User: I have a nanobody designed against an HPt domain-containing protein from Eubacteriales.

Target: MVDFHKLRELGFDSENAKERFLGSEEFYFSCMKIYIRANDIAKLTELCRACDWENALECVHTMKGSTGNLALYGLYSHYSAMTDLFRSGEPLKAASLLPEAQEMEEKMRSAAGFYSAPEDV

Starting design: DVQLQASGGGSVQAGGSLRLSCVASQNKYRIYIMGWYRQVPGSQRERVALIGNNTINYAGSVEGRFTISRDNAKNSIYLQMNNLKPEDSAVYYCRAYSRGDYWGQGTQVTVSS

Backbone model:
């Protein structure tokens, strides 16, 4: 159900993920589902559109942490770069990375669409 | 681990050009974003340019004069620096965004009046 090929294109590191989640694939994907449900990329998009740079920085910094914990290092790299740019006072340059991050978020959601093992009844 | 080797620094007169190179050696993990930063003594490192898959951005002070490029087959980025000014003098550092934050050793660029 989960498309691991697409996840690897996004920088998913299966060995690092196994280490972080004590080998529990179920626990890993329940955490990924929580991230997806929060829909932080939609929040970040709206904050950038509104030029609300202070809240955009807070949002993207949280997303950096979340994607790092999920071993999604493509997304993590983009949110890390956006965080740096916001902190250096270059919010328009930070926002210029958003379209590529949006594409990667869409790919992640497509790859994860069927895995919900802890909540399947 | 990612190791970054920057090269191509040197001394030129104002108005001159230099081309910097940075190669990432023996990398198990994909590098998503790379870039160039620079630092003069007593200051913090400042961003010069970043390059991702579909995105390039520059510091305003170098836009139109510097061009970043990337060769994924060689795990390398380049910085073509044209119309150099004395204020471009700095140590230039290569940076990589991957599963962590990685920096090269730096290469000195000196532009004389």
């Amino acid at each position: 159900m989960v498309d691991f090929h697409k996840l690897r294109e996004l920088g998913f590191d299966s060995e690092n993920a196994k280490e972080r989640f004590l080998g529990s694939e179920e626990f890993y994907f329940s955490c990924m589902k929580i991230y997806i449900r929060a829909n932080d990329i939609a929040k970040l998009t709206e904050l950038c559109r509104a030029c609300d740079w202070e809240n955009a920085l807070e949002c993207v910094h949280t997303m950096k942490g979340s994607t790092g914990n999920l071993a999604l290092y493509g997304l993590y790299s983009h949110y890390s770069a956006m965080t740096d740019l916001f902190r250096s006072g270059e919010p328009l340059k930070a926002a210029s990375l958003l379209p590529e991050a949006q594409e990667m978020e869409e790919k992640m959601r497509s790859a994860a669409g069927f895995y919900s093992a802890p909540e399947d009844v | 681990d990612v190791q970054l080797q920057a090269s191509g620094g040197g001394s030129v007169q104002a108005g001159g050009s230099l081309r910097l190179s940075c190669v990432a050696s023996q990398n198990k993990y994909r590098i998503y974003i790379m870039g160039w930063y620079r630092q003069v003594p007593g200051s913090q490192r400042e961003r010069v340019a970043l390059i991702g898959n579909n995105t390039i951005n520059y510091a305003g002070s170098v836009e139109g004069r510097f061009t970043i490029s990337r060769d994924n087959a060689k795990n390398s980025i380049y910085l073509q620096m044209n119309n150099l000014k004395p204020e471009d003098s700095a140590v230039y550092y290569c940076r990589a965004y991957s599963r962590g934050d990685y920096w090269g050793q730096g290469t000195q660029v000196t532009v004389s009046s």

How does it sit?

Advisor: All structures and binding outcomes here come from computation, not measurement. Numbering is sequential along each chain, with no antibody scheme.

The nanobody covers a mostly helical surface. In CDR3, Y97 lies across target S77, S80, A81 and D84, while R95 and R99 form salt bridges with target D84 and D13, respectively. In CDR1, Y32 rests against target Y73, G74 and S77, and I33 against target H78. CDR2 runs along target L85, K93, L97 and E100, and framework R47 pairs with target E90. This design is the reference until another outranks it.

User: What does Y97E+R99Y do in CDR3?

Advisor: Predicted binding is far weaker, and the nanobody cannot be placed reliably. The design gives up Y97's packing on the helix and R99's salt bridge to target D13. Glutamate may also be repelled by target D84, but the two substitutions cannot be judged separately.

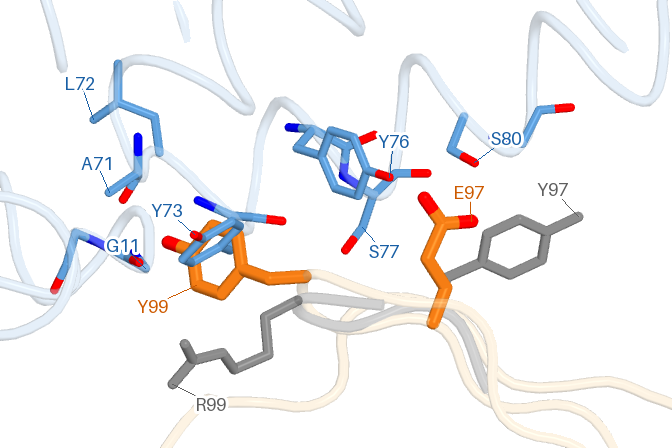
Y97E+R99Y is overlaid on the reference pose near target Y73, S77 and A81, with old side chains gray, new ones orange and target residues blue. These views use one predicted model apiece and draw its polar contacts as dashes; the text counts only contacts that most of the models share.

User: And G52L in CDR2?

Advisor: It ranks far worse. Binder G52 has no consistent target contact, yet leucine leaves the complex without a dependable model. The loop may need glycine's flexibility, or there may be little room for a side chain.

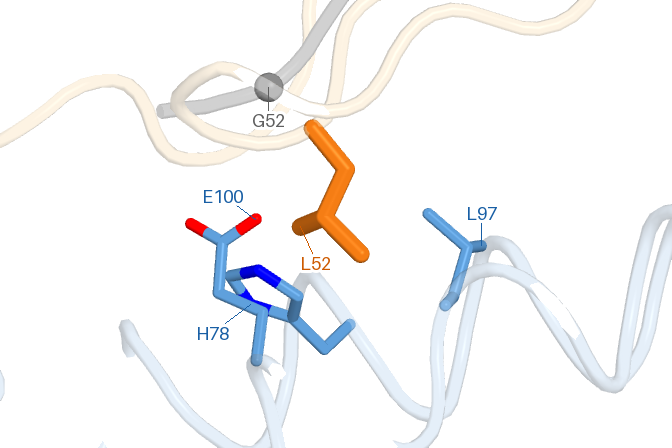
G52L is overlaid on the reference pose beside target H78, L97 and E100.

User: How does I33G+N57R fare?

Advisor: Predicted binding is greatly reduced, with no clear binding position. Glycine removes the CDR1 side chain that meets target H78, and arginine brings a positive charge to where N57 touches target K93. Lost packing, repulsion or both could be responsible.

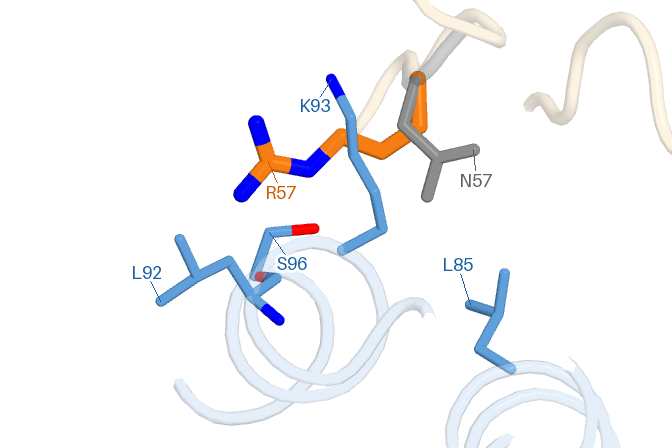
N57R is laid onto the reference pose near target L85, K93 and S96.

User: What about Y97W?

Advisor: This design ranks far worse, and its placement is uncertain. Binder Y97 lies along the helix and hydrogen-bonds to target D84. The larger indole may be hard to accommodate in this particular design, though there are no reliable new contacts to confirm that.

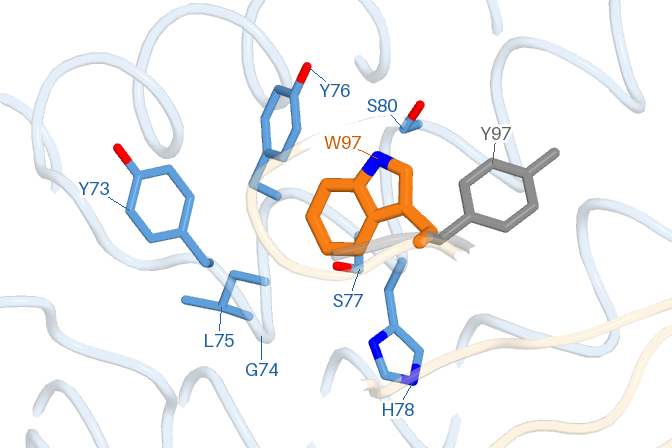
Y97W is laid onto the reference pose by target Y76, S77 and S80.

User: What happens with N53T+N54K in CDR2?

Advisor: Predicted affinity is higher. Binder N53 only grazes target E100, whereas T53 hydrogen-bonds to it through both backbone and side chain. K54 keeps that position's backbone bond to E100 and adds a salt bridge to target E103. A hydroxyl and a positive charge plausibly suit this acidic patch, though neither can take sole credit. Both carry forward in the new reference.

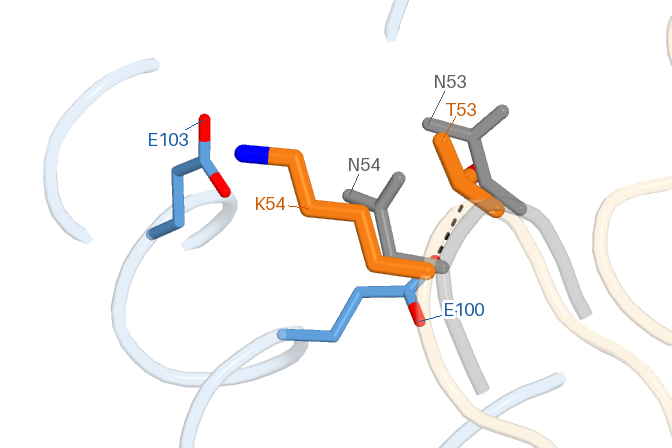
N53T+N54K is shown with target E100 and E103.

User: How does R30P+N57V compare?

Advisor: It ranks worse. In the reference, CDR1's R30 has no lasting target contact, and proline only brushes target E9. V57 leans on target K93 as asparagine does, and binder R47 gains a hydrogen bond to target S88. These contacts do not explain the decline; proline may restrict the loop's shape.

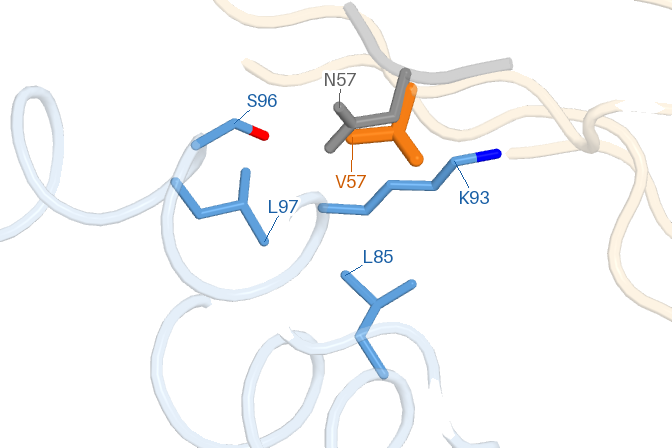
N57V appears beside target L85, K93, S96 and L97.

User: And T55R+R99S?

Advisor: The pair is predicted to impair binding severely. R55 still touches target L97, but trades threonine's hydrogen bond to target E100 for one to the backbone of target S96. Binder T53 and K54 also lose their backbone bonds to E100. S99 stays against target Y73 but cannot form the salt bridge to target D13. New CDR1 contacts, including binder K28 pairing with D13, apparently fail to offset the losses in both other loops.

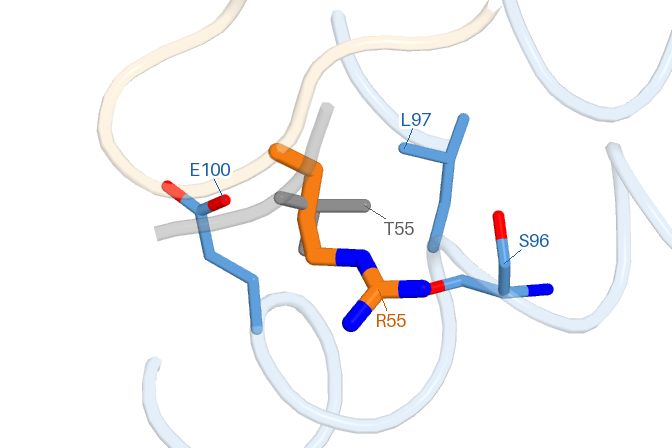
T55R is shown with target S96, L97 and E100.

User: What does R95K do?

Advisor: Predicted binding is essentially unchanged. Lysine forms a salt bridge to target D84 just as arginine does, suggesting that either positive side chain serves at this CDR3 position. The reference keeps R95.

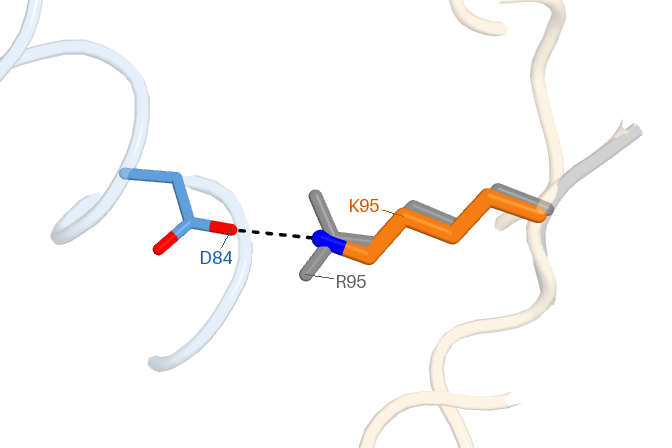
R95K is drawn next to target D84.

User: What about Y29R+Y32S in CDR1?

Advisor: Predicted affinity is lower. Y29 rests on target D13, while R29 forms a salt bridge with it and touches target G11. In the current reference, Y32 nestles among target L10, G74, H78 and M104 and hydrogen-bonds to the backbone of target E9. Serine only touches G74 and hydrogen-bonds to H78. Losing the ring's nonpolar contacts probably outweighs the new charge pair, although the effects are not separated.

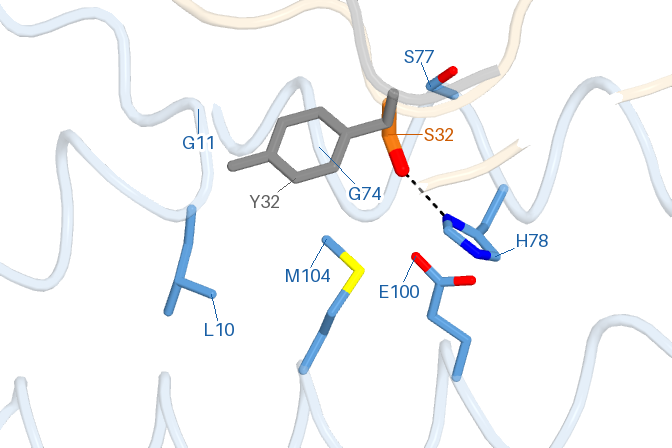
Y32S is shown among target L10, G74, H78 and M104.

User: How does Y97L fare?

Advisor: It ranks far worse, and no trustworthy arrangement of the complex emerges. Leucine has neither tyrosine's flat face for the helix nor its hydroxyl for target D84, so hydrophobicity alone seems insufficient here.

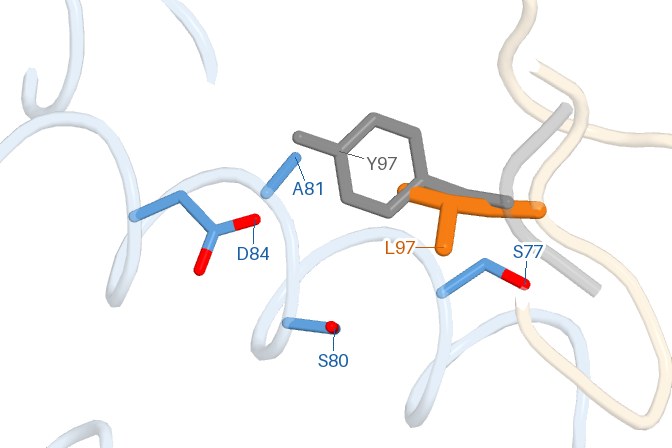
Y97L appears with target S77, S80, A81 and D84.

User: And Y97W on the current reference?

Advisor: It ranks about the same. Like tyrosine, tryptophan covers target S80 and A81, hydrogen-bonds to target D84 and keeps the backbone bond to target S77. An aromatic ring bearing a hydrogen-bond donor therefore seems suitable. The same substitution ranks far worse without N53T+N54K, so tolerance for it appears to depend on the rest of the interface. Y97 stays.

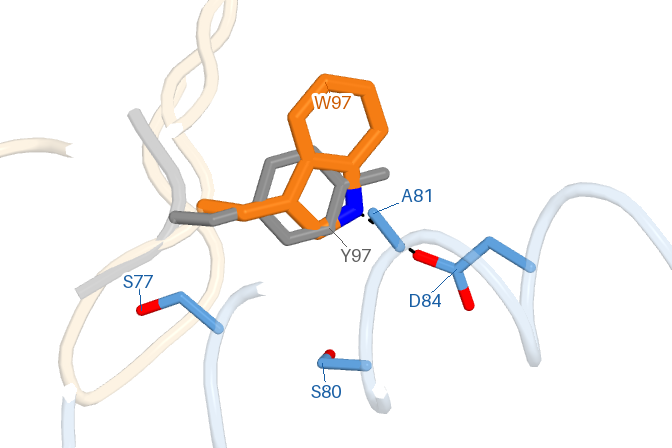
Y97W is shown against target S77, S80, A81 and D84.

User: What happens with N57E?

Advisor: Predicted binding is much weaker. Glutamate keeps asparagine's contact with target K93 and adds a salt bridge to it, but also lies near target E90. Repulsion between the acids, perhaps with the cost of partly burying a charge, may exceed what the bridge provides.

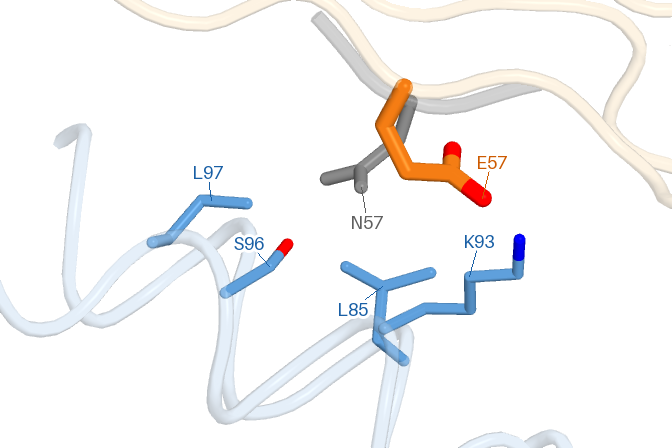
N57E is drawn with target L85, K93, S96 and L97.

User: How about Y32I+R99Q?

Advisor: Predicted affinity is far lower, and the nanobody's position becomes uncertain. Branched isoleucine may fit poorly where the tyrosine ring meets target L10, H78 and M104, and neutral glutamine cannot replace the salt bridge to target D13. Either could account for the result.

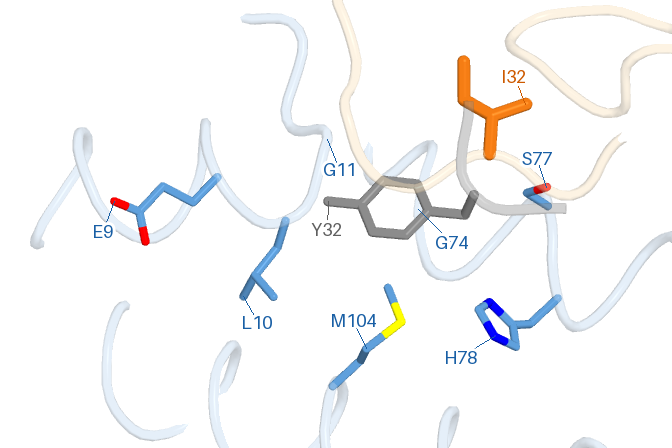
Y32I appears among target L10, G74, H78 and M104.

User: What does T55P+N57H do?

Advisor: It ranks far worse, with no convincing bound arrangement. Proline removes the hydroxyl that T55 offers target E100 and constrains the CDR2 backbone, while histidine puts a bulkier polar group by target K93. This design cannot show how much each matters.

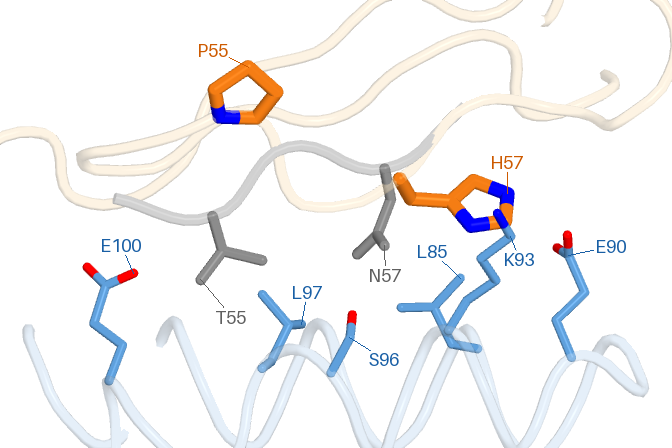
T55P+N57H is overlaid on the reference pose near target E90, K93, L97 and E100.

User: And Y32F?

Advisor: Predicted binding is improved. Removing the hydroxyl costs the hydrogen bond to the backbone of target E9, but the ring stays among target L10, G74, H78 and M104 and also reaches G11. Binder T55 gains contact with target S96. The ring's largely nonpolar surroundings may favor phenylalanine because it has no hydroxyl to strip of water. Y32F joins the reference.

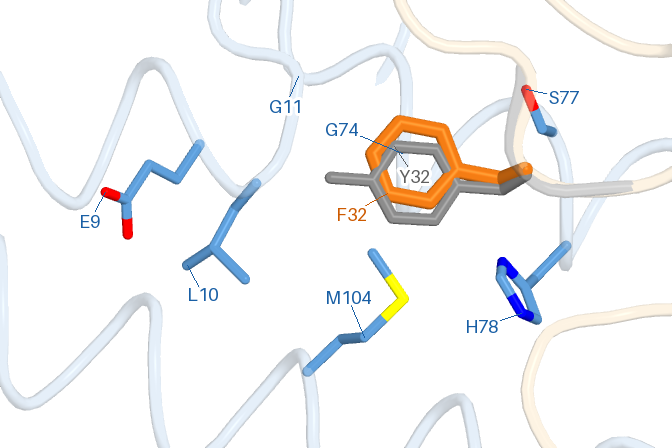
Y32F is shown with target E9, L10, G11, G74, H78 and M104.

User: How does N57I compare?

Advisor: Predicted binding is stronger. Isoleucine keeps the contact with target K93 and extends to target L97, plausibly matching the leucine and the hydrocarbon stem of the lysine. Valine, tried only alongside R30P, does not make that second contact. The gain comes despite binder L50 losing touch with target L85, T53 losing its side-chain bond to target E100, and Y97 its backbone bond to target S77. N57I is carried forward.

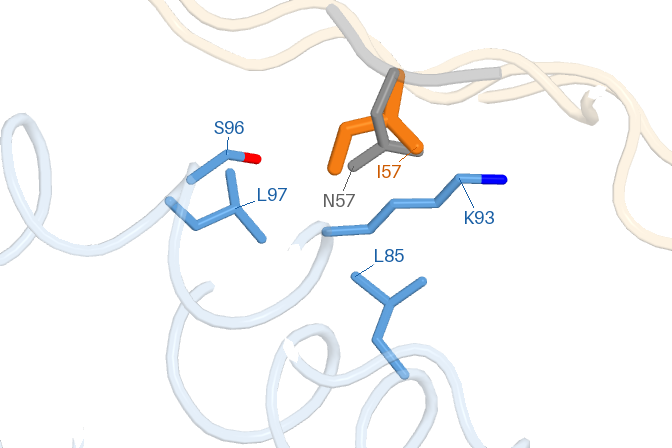
N57I appears beside target L85, K93, S96 and L97.

User: What about F32W+I33N?

Advisor: Predicted binding is sharply reduced. Tryptophan retains phenylalanine's contacts and adds target G11 and Y73. Asparagine exchanges I33's packing against target H78, A81 and L97 for hydrogen bonds to target S77 and H78. Although hydrogen bonds appear elsewhere, binder T55 loses its hold on target S96 and its backbone bond to target E100. A polar residue may be costly in that nonpolar spot, or the bigger ring may shift the fit.

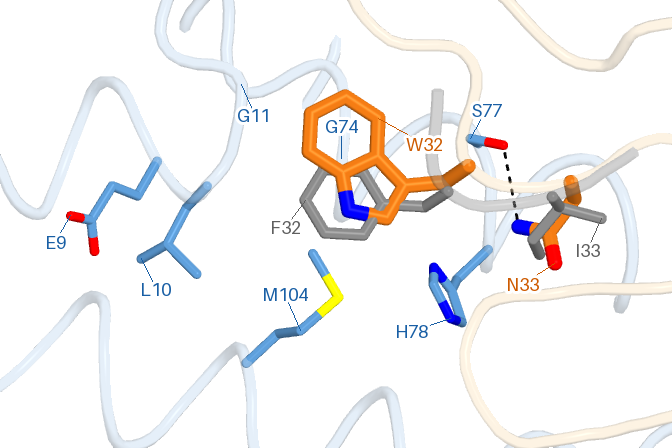
F32W+I33N is drawn with target L10, G74, S77, H78 and M104.

User: How does F32Q+G52N fare?

Advisor: It ranks far worse. Glutamine touches target G74 and H78 but misses L10 and M104, which the ring reaches. Unlike glycine, N52 presses against target E100 and hydrogen-bonds to it. Binder T53 also gains a bond to E100, while T55 loses its own. The emptied nonpolar site and the rearranged CDR2 bonding are both plausible causes.

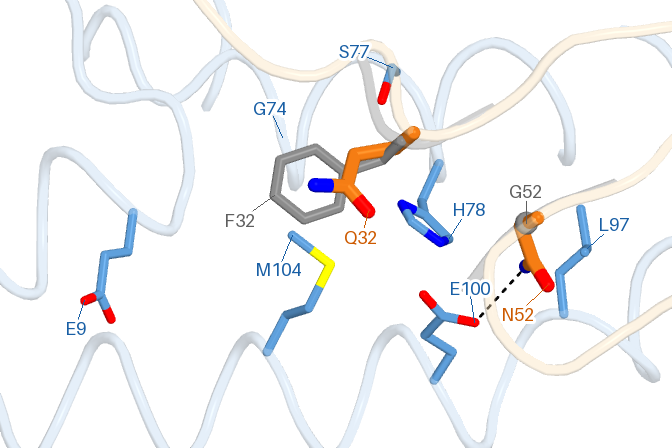
F32Q+G52N is shown near target G74, H78, E100 and M104.

User: And T55P by itself?

Advisor: It is predicted to impair binding. Binder T55 hydrogen-bonds to the backbone of target S96 and, through both backbone and side chain, to target E100. Proline rests against target L97 and E100 but has neither a hydroxyl nor a backbone NH to donate, which probably explains the decline. T55 stays.

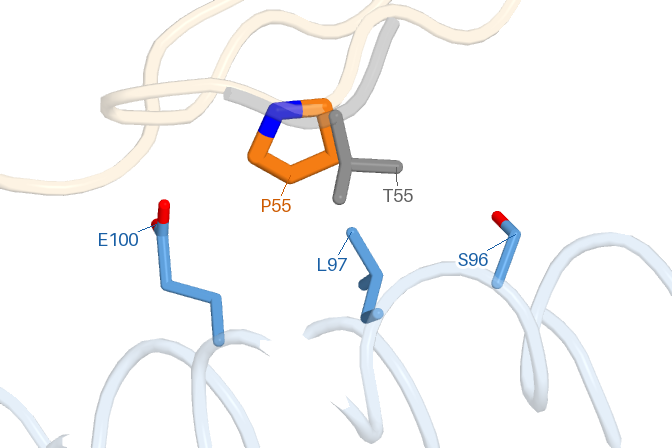
T55P appears with target S96, L97 and E100.

User: Which design is best overall?

Advisor: The one carrying Y32F+N53T+N54K+N57I. It ranks far better than the start, and its interface is predicted with confidence.

Final design: DVQLQASGGGSVQAGGSLRLSCVASQNKYRIFIMGWYRQVPGSQRERVALIGTKTIIYAGSVEGRFTISRDNAKNSIYLQMNNLKPEDSAVYYCRAYSRGDYWGQGTQVTVSS

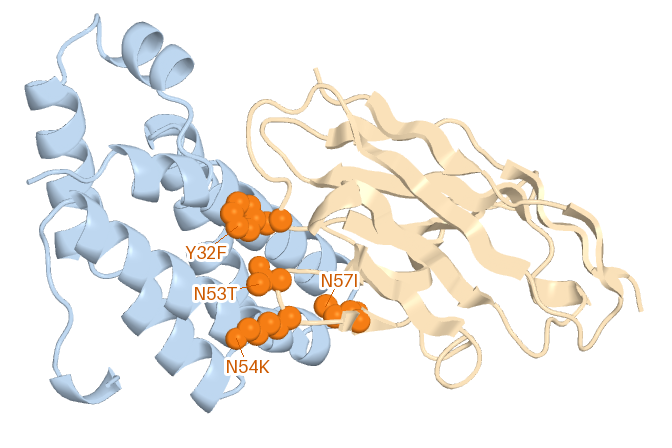
The final complex shows the target in pale blue and the binder in pale orange, with side chains that differ from the start as orange spheres.

User: What does this target want from a binder?

Advisor: The predictions favor nonpolar packing flanked by matched polar contacts. In CDR1, that means phenylalanine at 32 against target L10, G74, H78 and M104, and isoleucine at 33 against target H78, A81 and L97. In CDR2, they favor glycine at 52, the T53, K54 and T55 stretch hydrogen-bonding to target E100, and isoleucine at 57 spanning target K93 and L97.

In CDR3, they favor an aromatic donor at 97 for target D84, with tyrosine more dependable than tryptophan. Either arginine or lysine suits 95. Arginine at 99 pairs with target D13 and looks worth keeping, though it is only ever replaced alongside another substitution.

They disfavor leucine at 52 or 97, proline at 55 and an acid at 57, near target E90. Designs that lose the ring at 32 or the nonpolar side chain at 33 also rank worse, always as paired substitutions. An added salt bridge or hydrogen bond does not ensure higher predicted affinity when it displaces packing or brings like charges together.